# A minibinder for a transposase zinc-ribbon protein

The target is a transposase zinc-ribbon domain-containing protein from Macrococcus equipercicus: MIHDFHHVSDNISFQSVKKGLRCPSCQLISDFNCHQRLFLCLSCRTIISIDQLFVQAAKEYLLIYPDRKMTKSAMYQWCNKKIPPAKIALLLKQHFKNEGRTKGTYYLELNIP

The starting minibinder has 63 residues: MNKKILEVVRSFKENMHLSLDETVERIYKKYGNVFSKKEIREFAEMLRKEPERIPVLEWILEQ

Co-folded model of the target and the binder:
Amino acid sequence: MIHDFHHVSDNISFQSVKKGLRCPSCQLISDFNCHQRLFLCLSCRTIISIDQLFVQAAKEYLLIYPDRKMTKSAMYQWCNKKIPPAKIALLLKQHFKNEGRTKGTYYLELNIP
Amino acid sequence: MNKKILEVVRSFKENMHLSLDETVERIYKKYGNVFSKKEIREFAEMLRKEPERIPVLEWILEQ
């Protein structure tokens, strides 16, 4: 079977890719011990805010899948369910521009100054 | 398909010091039975424009 490279996201299934939170210090997808808003990387023991981890993950999602809408459900799966959906909703609202209404809400990167 | 895309990404990394045309030819030599030259060129152009995609692609495709 011959497959086309129309766009990176066209040939890379969201369901089939590895998901998780990548530590910005050691660059590994890692497990974290979590306390409130702080995450301890179990691979390199760096302490990282949930905001930094989430914003990085969201930007990576949009980089790989620029034509997919970034929703709460997508980010929950993309982070390998390591962040509760309610926290994901808050982080999306805090760090990204929301579009649509409650049932169809999705998020975009903020405009660059 | 993920494995073949990963192999193309890695082949791009090995050849990105060359011109775009030479890079595409080397990738096409190995993967022309799976991807057309046009498809390989478009993907290589995208990787050249946004090379930060490469480490993310390598990680999510290496399953």
């Amino acid at each position: 079977m011959i497959h086309d490279f129309h766009h990176v996201s066209d040939n890379i299934s969201f369901q089939s890719v590895k998901k998780g939170l990548r530590c910005p210090s050691c660059q590994l997808i890692s497990d974290f011990n979590c306390h409130q808003r702080l995450f301890l990387c179990l691979s390199c023991r760096t302490i990282i805010s949930i905001d930094q981890l989430f914003v990085q993950a969201a930007k990576e999602y949009l980089l790989i899948y620029p034509d997919r809408k970034m929703t709460k459900s997508a980010m929950y799966q993309w982070c390998n369910k390591k962040i509760p959906p309610a926290k994901i909703a808050l982080l999306l609202k805090q760090h990204f521009k929301n579009e649509g209404r409650t049932k169809g809400t999705y998020y975009l990167e903020l405009n660059i100054p | 398909m993920n494995k073949k895309i990963l192999e193309v990404v890695r082949s791009f990394k090995e050849n990105m010091h060359l011109s775009l045309d030479e890079t595409v030819e080397r990738i096409y030599k190995k993967y022309g039975n799976v991807f057309s030259k046009k498809e390989i060129r478009e993907f290589a152009e995208m990787l050249r424009k946004e090379p930060e995609r490469i480490p993310v692609l390598e990680w999510i495709l290496e399953q």

The site combines helical target residues, including S16, E60, L63, I64 and W78, with loop residues such as N11, I12, V17, K18 and I29. Binder helix 4 supplies most starting contacts, while helices 1 and 3 meet the target's N-terminal stretch.

All structures and binding changes here are computed, not measured. Each mutant is built on and compared with the incumbent, the best design so far. Residues belong to the binder unless marked as the target's.

## Contacts across helices 1, 3 and 4

Problem: What does I5N/E50K do?

Solution: Computed binding goes down, so the incumbent stays. I5 rests against target N11 and I12, and loop residue E50 grazes target L63. The mutant cannot be placed reliably. Losing a hydrophobic contact on helix 1 may matter, but so may the charge reversal.

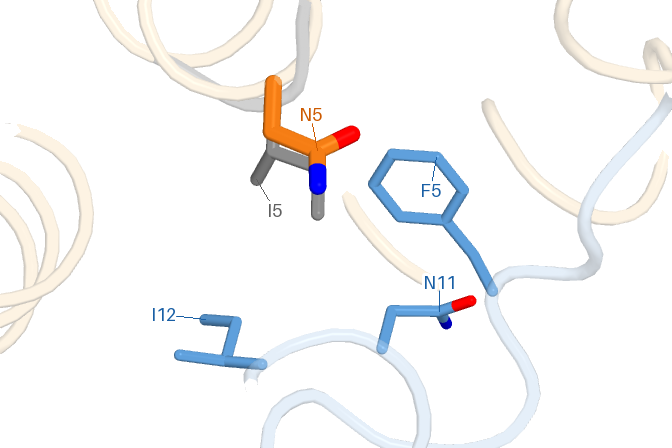
I5N overlaid on the earlier pose near target F5, N11 and I12, with the old side chain gray, the new orange and target residues blue. These views use one predicted model apiece and draw its polar contacts as dashes; the text goes by what most predictions agree on, which may be fewer bonds.

Problem: How does V34I/E52P fare?

Solution: It is predicted to weaken binding and is dropped. V34, in helix 2, has no lasting target contact, whereas E52 lies against target L63. The mutant's pose is uncertain; proline might disturb helix 4, though its effect is not isolated.

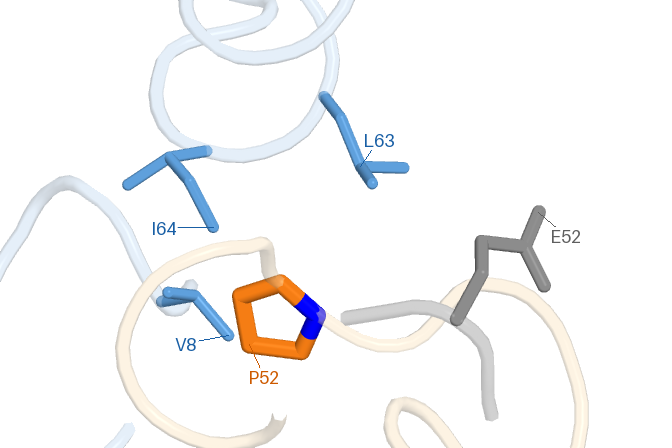
E52P overlaid on the earlier pose, with target V8, L63 and I64.

Problem: What follows from F35V/W59N?

Solution: The pair is computed to be unfavorable and is discarded. W59 leans on target I29, and loop residue F35 has no steady partner on the target. No dependable pose emerges. Removing both aromatic side chains could cost packing at the interface or within the binder.

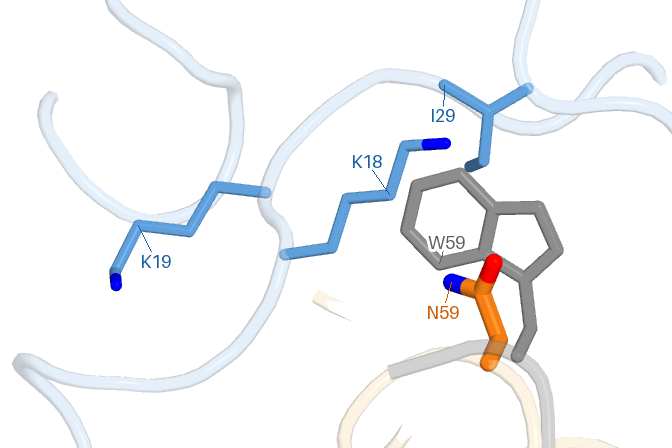
W59N overlaid on the earlier pose, with target K18, K19 and I29.

Problem: How does F43R/E50Q compare?

Solution: It is predicted to be damaging, leaving the starting design in place. F43, in helix 3, contacts target V8, and E50 skims target L63. Arginine may suit the nonpolar valine poorly, but the mutant's placement is too uncertain to tell.

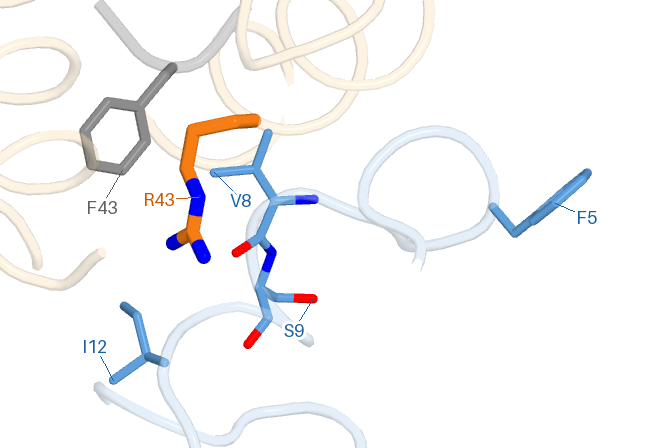
F43R with target F5, V8, S9 and I12.

Problem: What does V34M do alone?

Solution: It is predicted to be tolerated, without a gain, and is not kept. Neither side chain steadily touches the target, which probably explains the indifference.

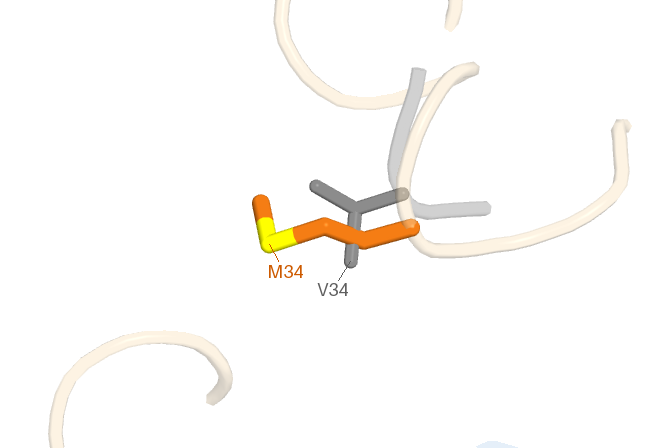
V34M, with no target residue close enough to draw.

Problem: What is the effect of F43Y/Q63E?

Solution: Computed binding goes up, and this mutant becomes the incumbent. Tyrosine preserves the aromatic contact with target V8, and R53 gains packing against target I64. Terminal residue 63 trades a faint contact with target S16 for one with target K18, whose positive charge may attract glutamate. Either change could be responsible.

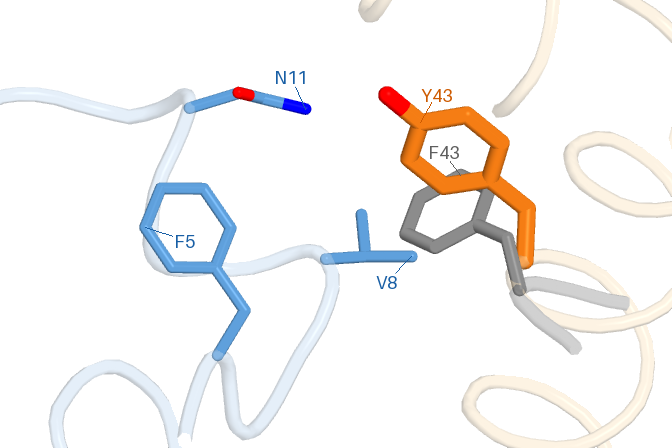
F43Y with target F5, V8 and N11.

## Helix 4 and the surface around target W78

Problem: What happens with I60R?

Solution: It is predicted to strengthen binding and is carried forward. I60 packs against target V17, I64 and W78, with a backbone-to-backbone hydrogen bond to target K18. Arginine keeps that bond and lies against target I29, I64 and W78. It adds hydrogen bonds to the backbone of target K18 and G20, plus a salt bridge to target E60. Its long stem and charged tip apparently suit this mixed surface, although W59 loses contact with target I29.

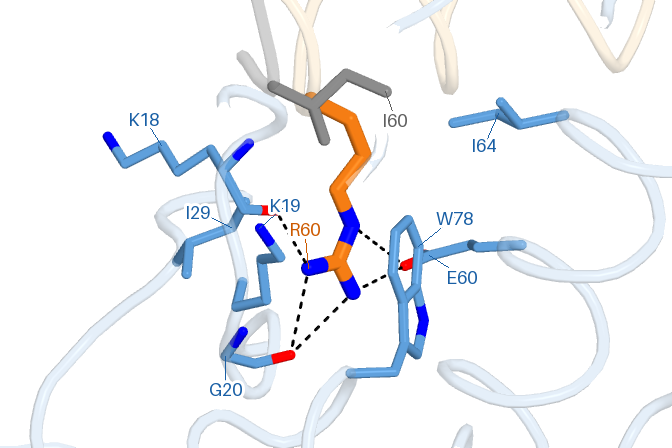
I60R with target K18, G20, I29, E60, I64 and W78.

Problem: How does R60A fare?

Solution: Computed binding falls sharply, so R60 stays. The mutant has no trustworthy pose. A methyl group presumably cannot replace arginine's packing or its salt bridge to target E60.

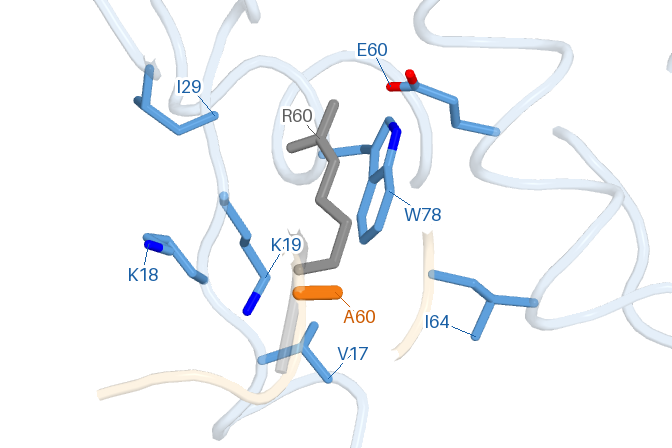
R60A with target K18, I29, E60 and W78.

Problem: What about K38W/R60D?

Solution: This pair is predicted to be very damaging and is rejected. K38, in helix 3, makes no steady target contact. Aspartate would put a short, negative side chain where R60 pairs with target E60. That is a plausible cause, but the pose is unresolved and K38W may contribute.

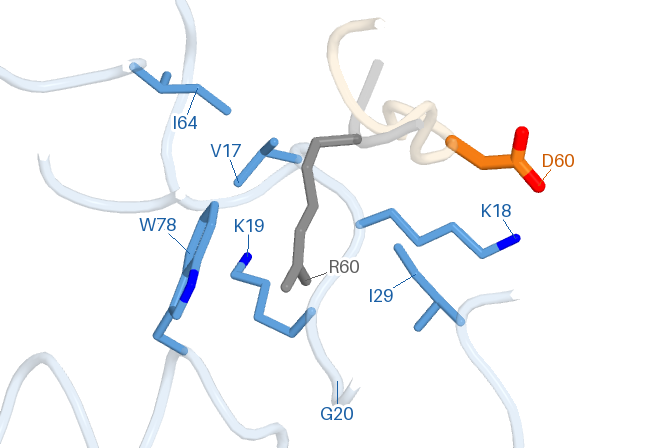
R60D overlaid on the earlier pose, with target K18, G20, I29 and W78.

Problem: What does E52R/E62D do?

Solution: It is computed to be highly favorable and becomes the incumbent. Residue 52 still rests on target L63, and loop residue 62 still only brushes target K18. Elsewhere, N2 packs against target S16 and bonds to its backbone instead of that of target S13, and Y43 gains target N11. I5 loses target I12, and R60 loses target I64. These rearrangements do not clearly explain so large a gain.

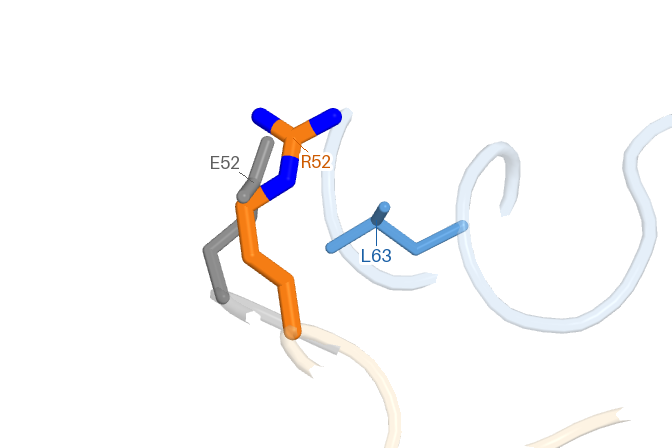
E52R beside target L63.

## The target's loops and binder helices 3 and 4

Problem: How does L61V compare?

Solution: It is predicted to weaken binding greatly, so L61 is retained. This helix 4 leucine only grazes target S16 and V17, and valine grazes target I12 and V17. Despite some new contacts elsewhere, N2, Y43 and R53 lose packing against target S16, I12 and I64, respectively. The effect may be indirect, since valine is shorter and less suited to helices.

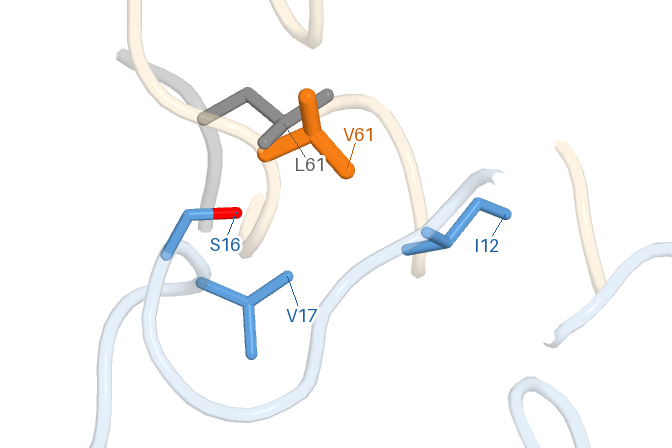
L61V with target I12, S16 and V17.

Problem: What comes of E42K?

Solution: Computed binding is about the same, and the incumbent stands. In helix 3, lysine packs against target N11, which glutamate scarcely reaches, but Y43 loses its own contact there. The effects may cancel.

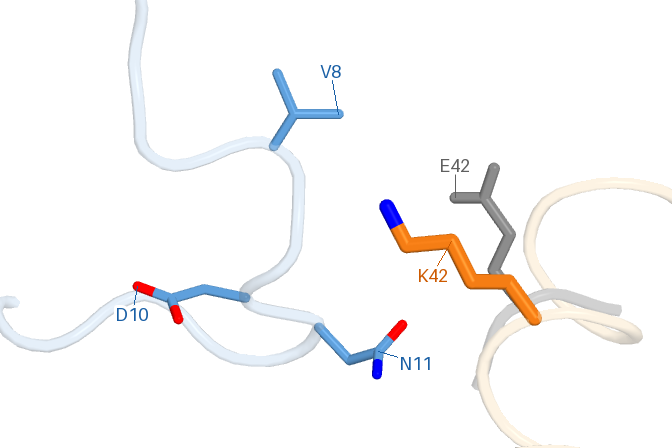
E42K with target V8, D10 and N11.

Problem: What does W59R/R60A do?

Solution: It is computed to be strongly unfavorable and is dropped. In the incumbent, W59 lies against target R22 and Q27. The mutant adopts a different pose, where R59 takes over R60's packing on target V17, I29 and W78, its side-chain hydrogen bonds and its salt bridge. A60 merely skims target V8 and I12. Recovering those contacts is not enough, perhaps because the binder must move and R59 sits near positively charged target R22.

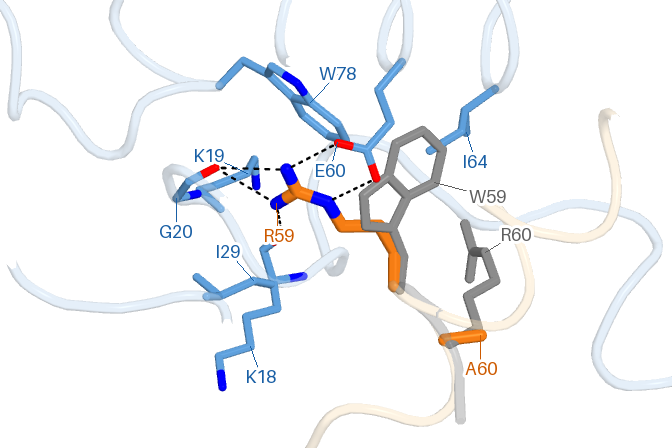
W59R/R60A, with the old binder overlaid on the new pose, near target K18, G20, E60 and W78.

Problem: How does E42Q fare?

Solution: The change is predicted to be neutral and is not adopted. Glutamine, like glutamate, hardly touches target N11, and Y43 again loses that contact. Charge at position 42 seems to matter little.

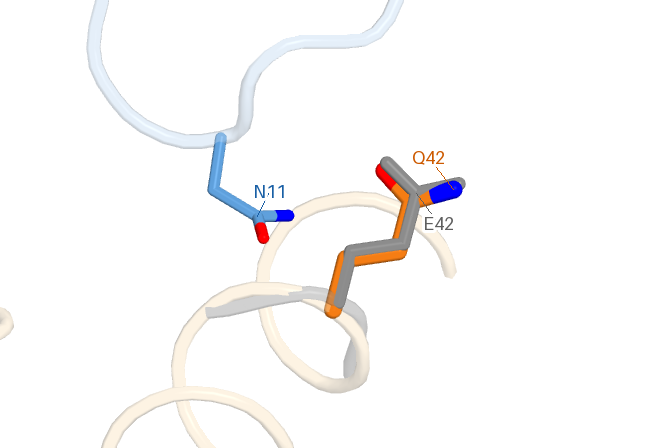
E42Q beside target N11.

Problem: What happens with R60I in this incumbent?

Solution: Computed binding goes down, so arginine remains. In a shifted pose, isoleucine packs against target V17, I64 and W78 and keeps the main-chain bond to target K18. It lacks arginine's salt bridge and side-chain hydrogen bonds, suggesting that packing supplies only part of the benefit.

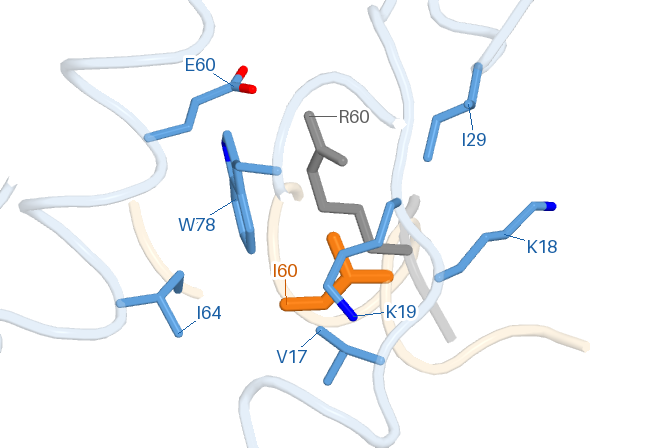
R60I with target V17, K18, E60, I64 and W78.

Problem: What is the effect of R53I/R60W?

Solution: The pair is predicted to be severely damaging and is discarded. R53 hydrogen-bonds to the backbone of target L63 and packs against target L63 and I64. Isoleucine's side chain cannot hydrogen-bond, and tryptophan cannot form R60's salt bridge. Either loss could matter, and no reliable pose is available.

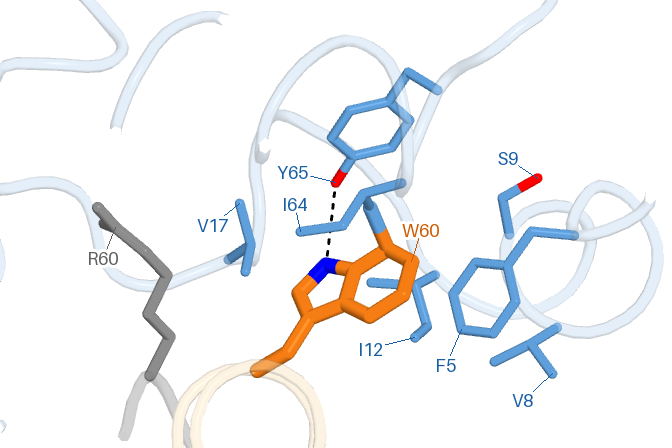
R60W with target F5, V8, I12, V17 and I64.

Problem: How does L57I/R60K compare?

Solution: Computed binding drops steeply, and neither change is kept. L57 sits against target I12 and I64; the mutant has no settled placement. Lysine keeps the charge but lacks arginine's broad hydrogen-bonding tip, while isoleucine branches closer to the helix backbone. Their effects cannot be separated.

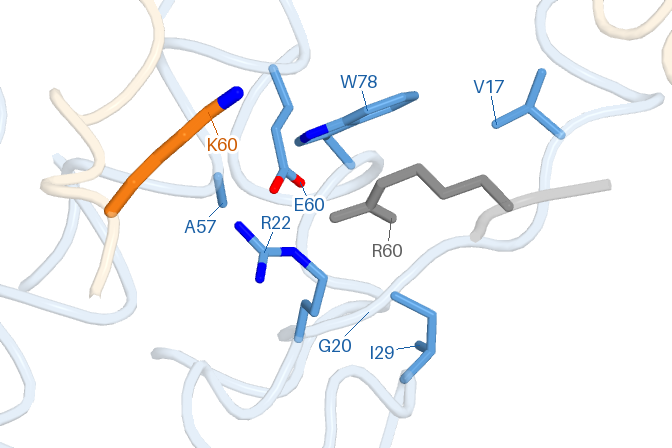
R60K overlaid on the earlier pose, with target G20, I29, E60 and W78.

Problem: What does E42G/Y43H do?

Solution: It is predicted to weaken binding, and the incumbent holds. E42 brushes target N11, and Y43 packs against target N11 and I12, but neither replacement keeps a steady contact. The smaller ring may fall short, and glycine may loosen helix 3.

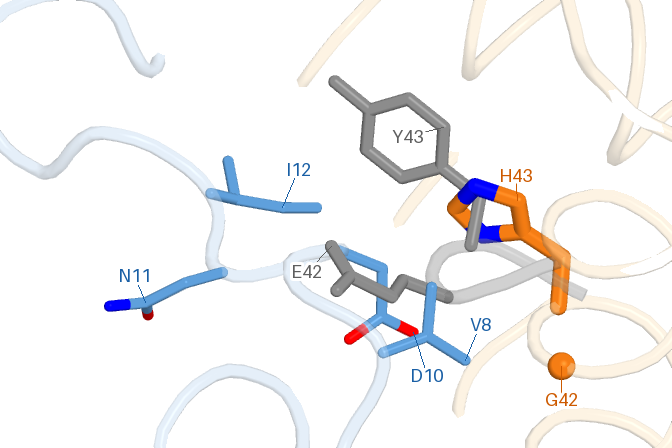
E42G/Y43H with target V8, D10, N11 and I12.

## The whole interface

The best design carries F43Y/E52R/I60R/E62D/Q63E. Its interface is modelled with confidence, and its predicted binding is far better than at the start.

Its sequence is: MNKKILEVVRSFKENMHLSLDETVERIYKKYGNVFSKKEIREYAEMLRKEPRRIPVLEWRLDE

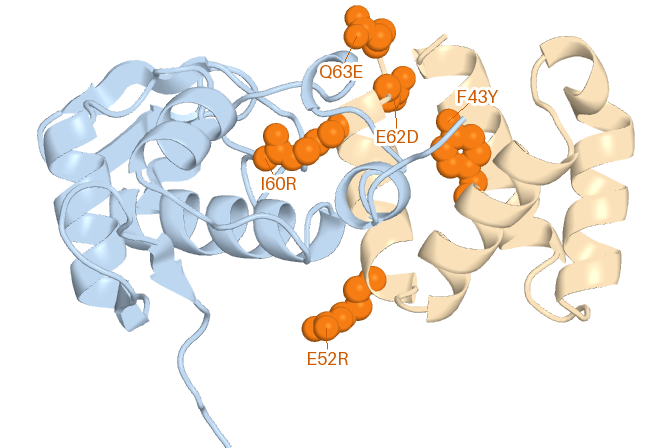
The final complex, with the target pale blue, the binder pale orange and side chains that differ from the start as orange spheres.

The predictions favor arginine at position 60, where it combines packing on target V17, I29 and W78 with hydrogen bonds to the backbone of target K18 and G20 and a salt bridge to target E60. Along helix 4, the favored design sets R52 and R53 against target L63, hydrophobic V56 and L57 against target I64, and aromatic W59 against target R22 and Q27. Y43 and M46 offer large side chains to target N11 and I12, while polar N2 meets target S16. Y43/E63 and R52/D62 are supported only as pairs.

Positions 34 and 42 tolerate the single changes tried. The predictions argue against replacing R60, moving its arginine to position 59, or shortening L61 to valine. Less certainly, since they come with other changes, they disfavor arginine or histidine at 43 and proline or glycine in the contacting helices.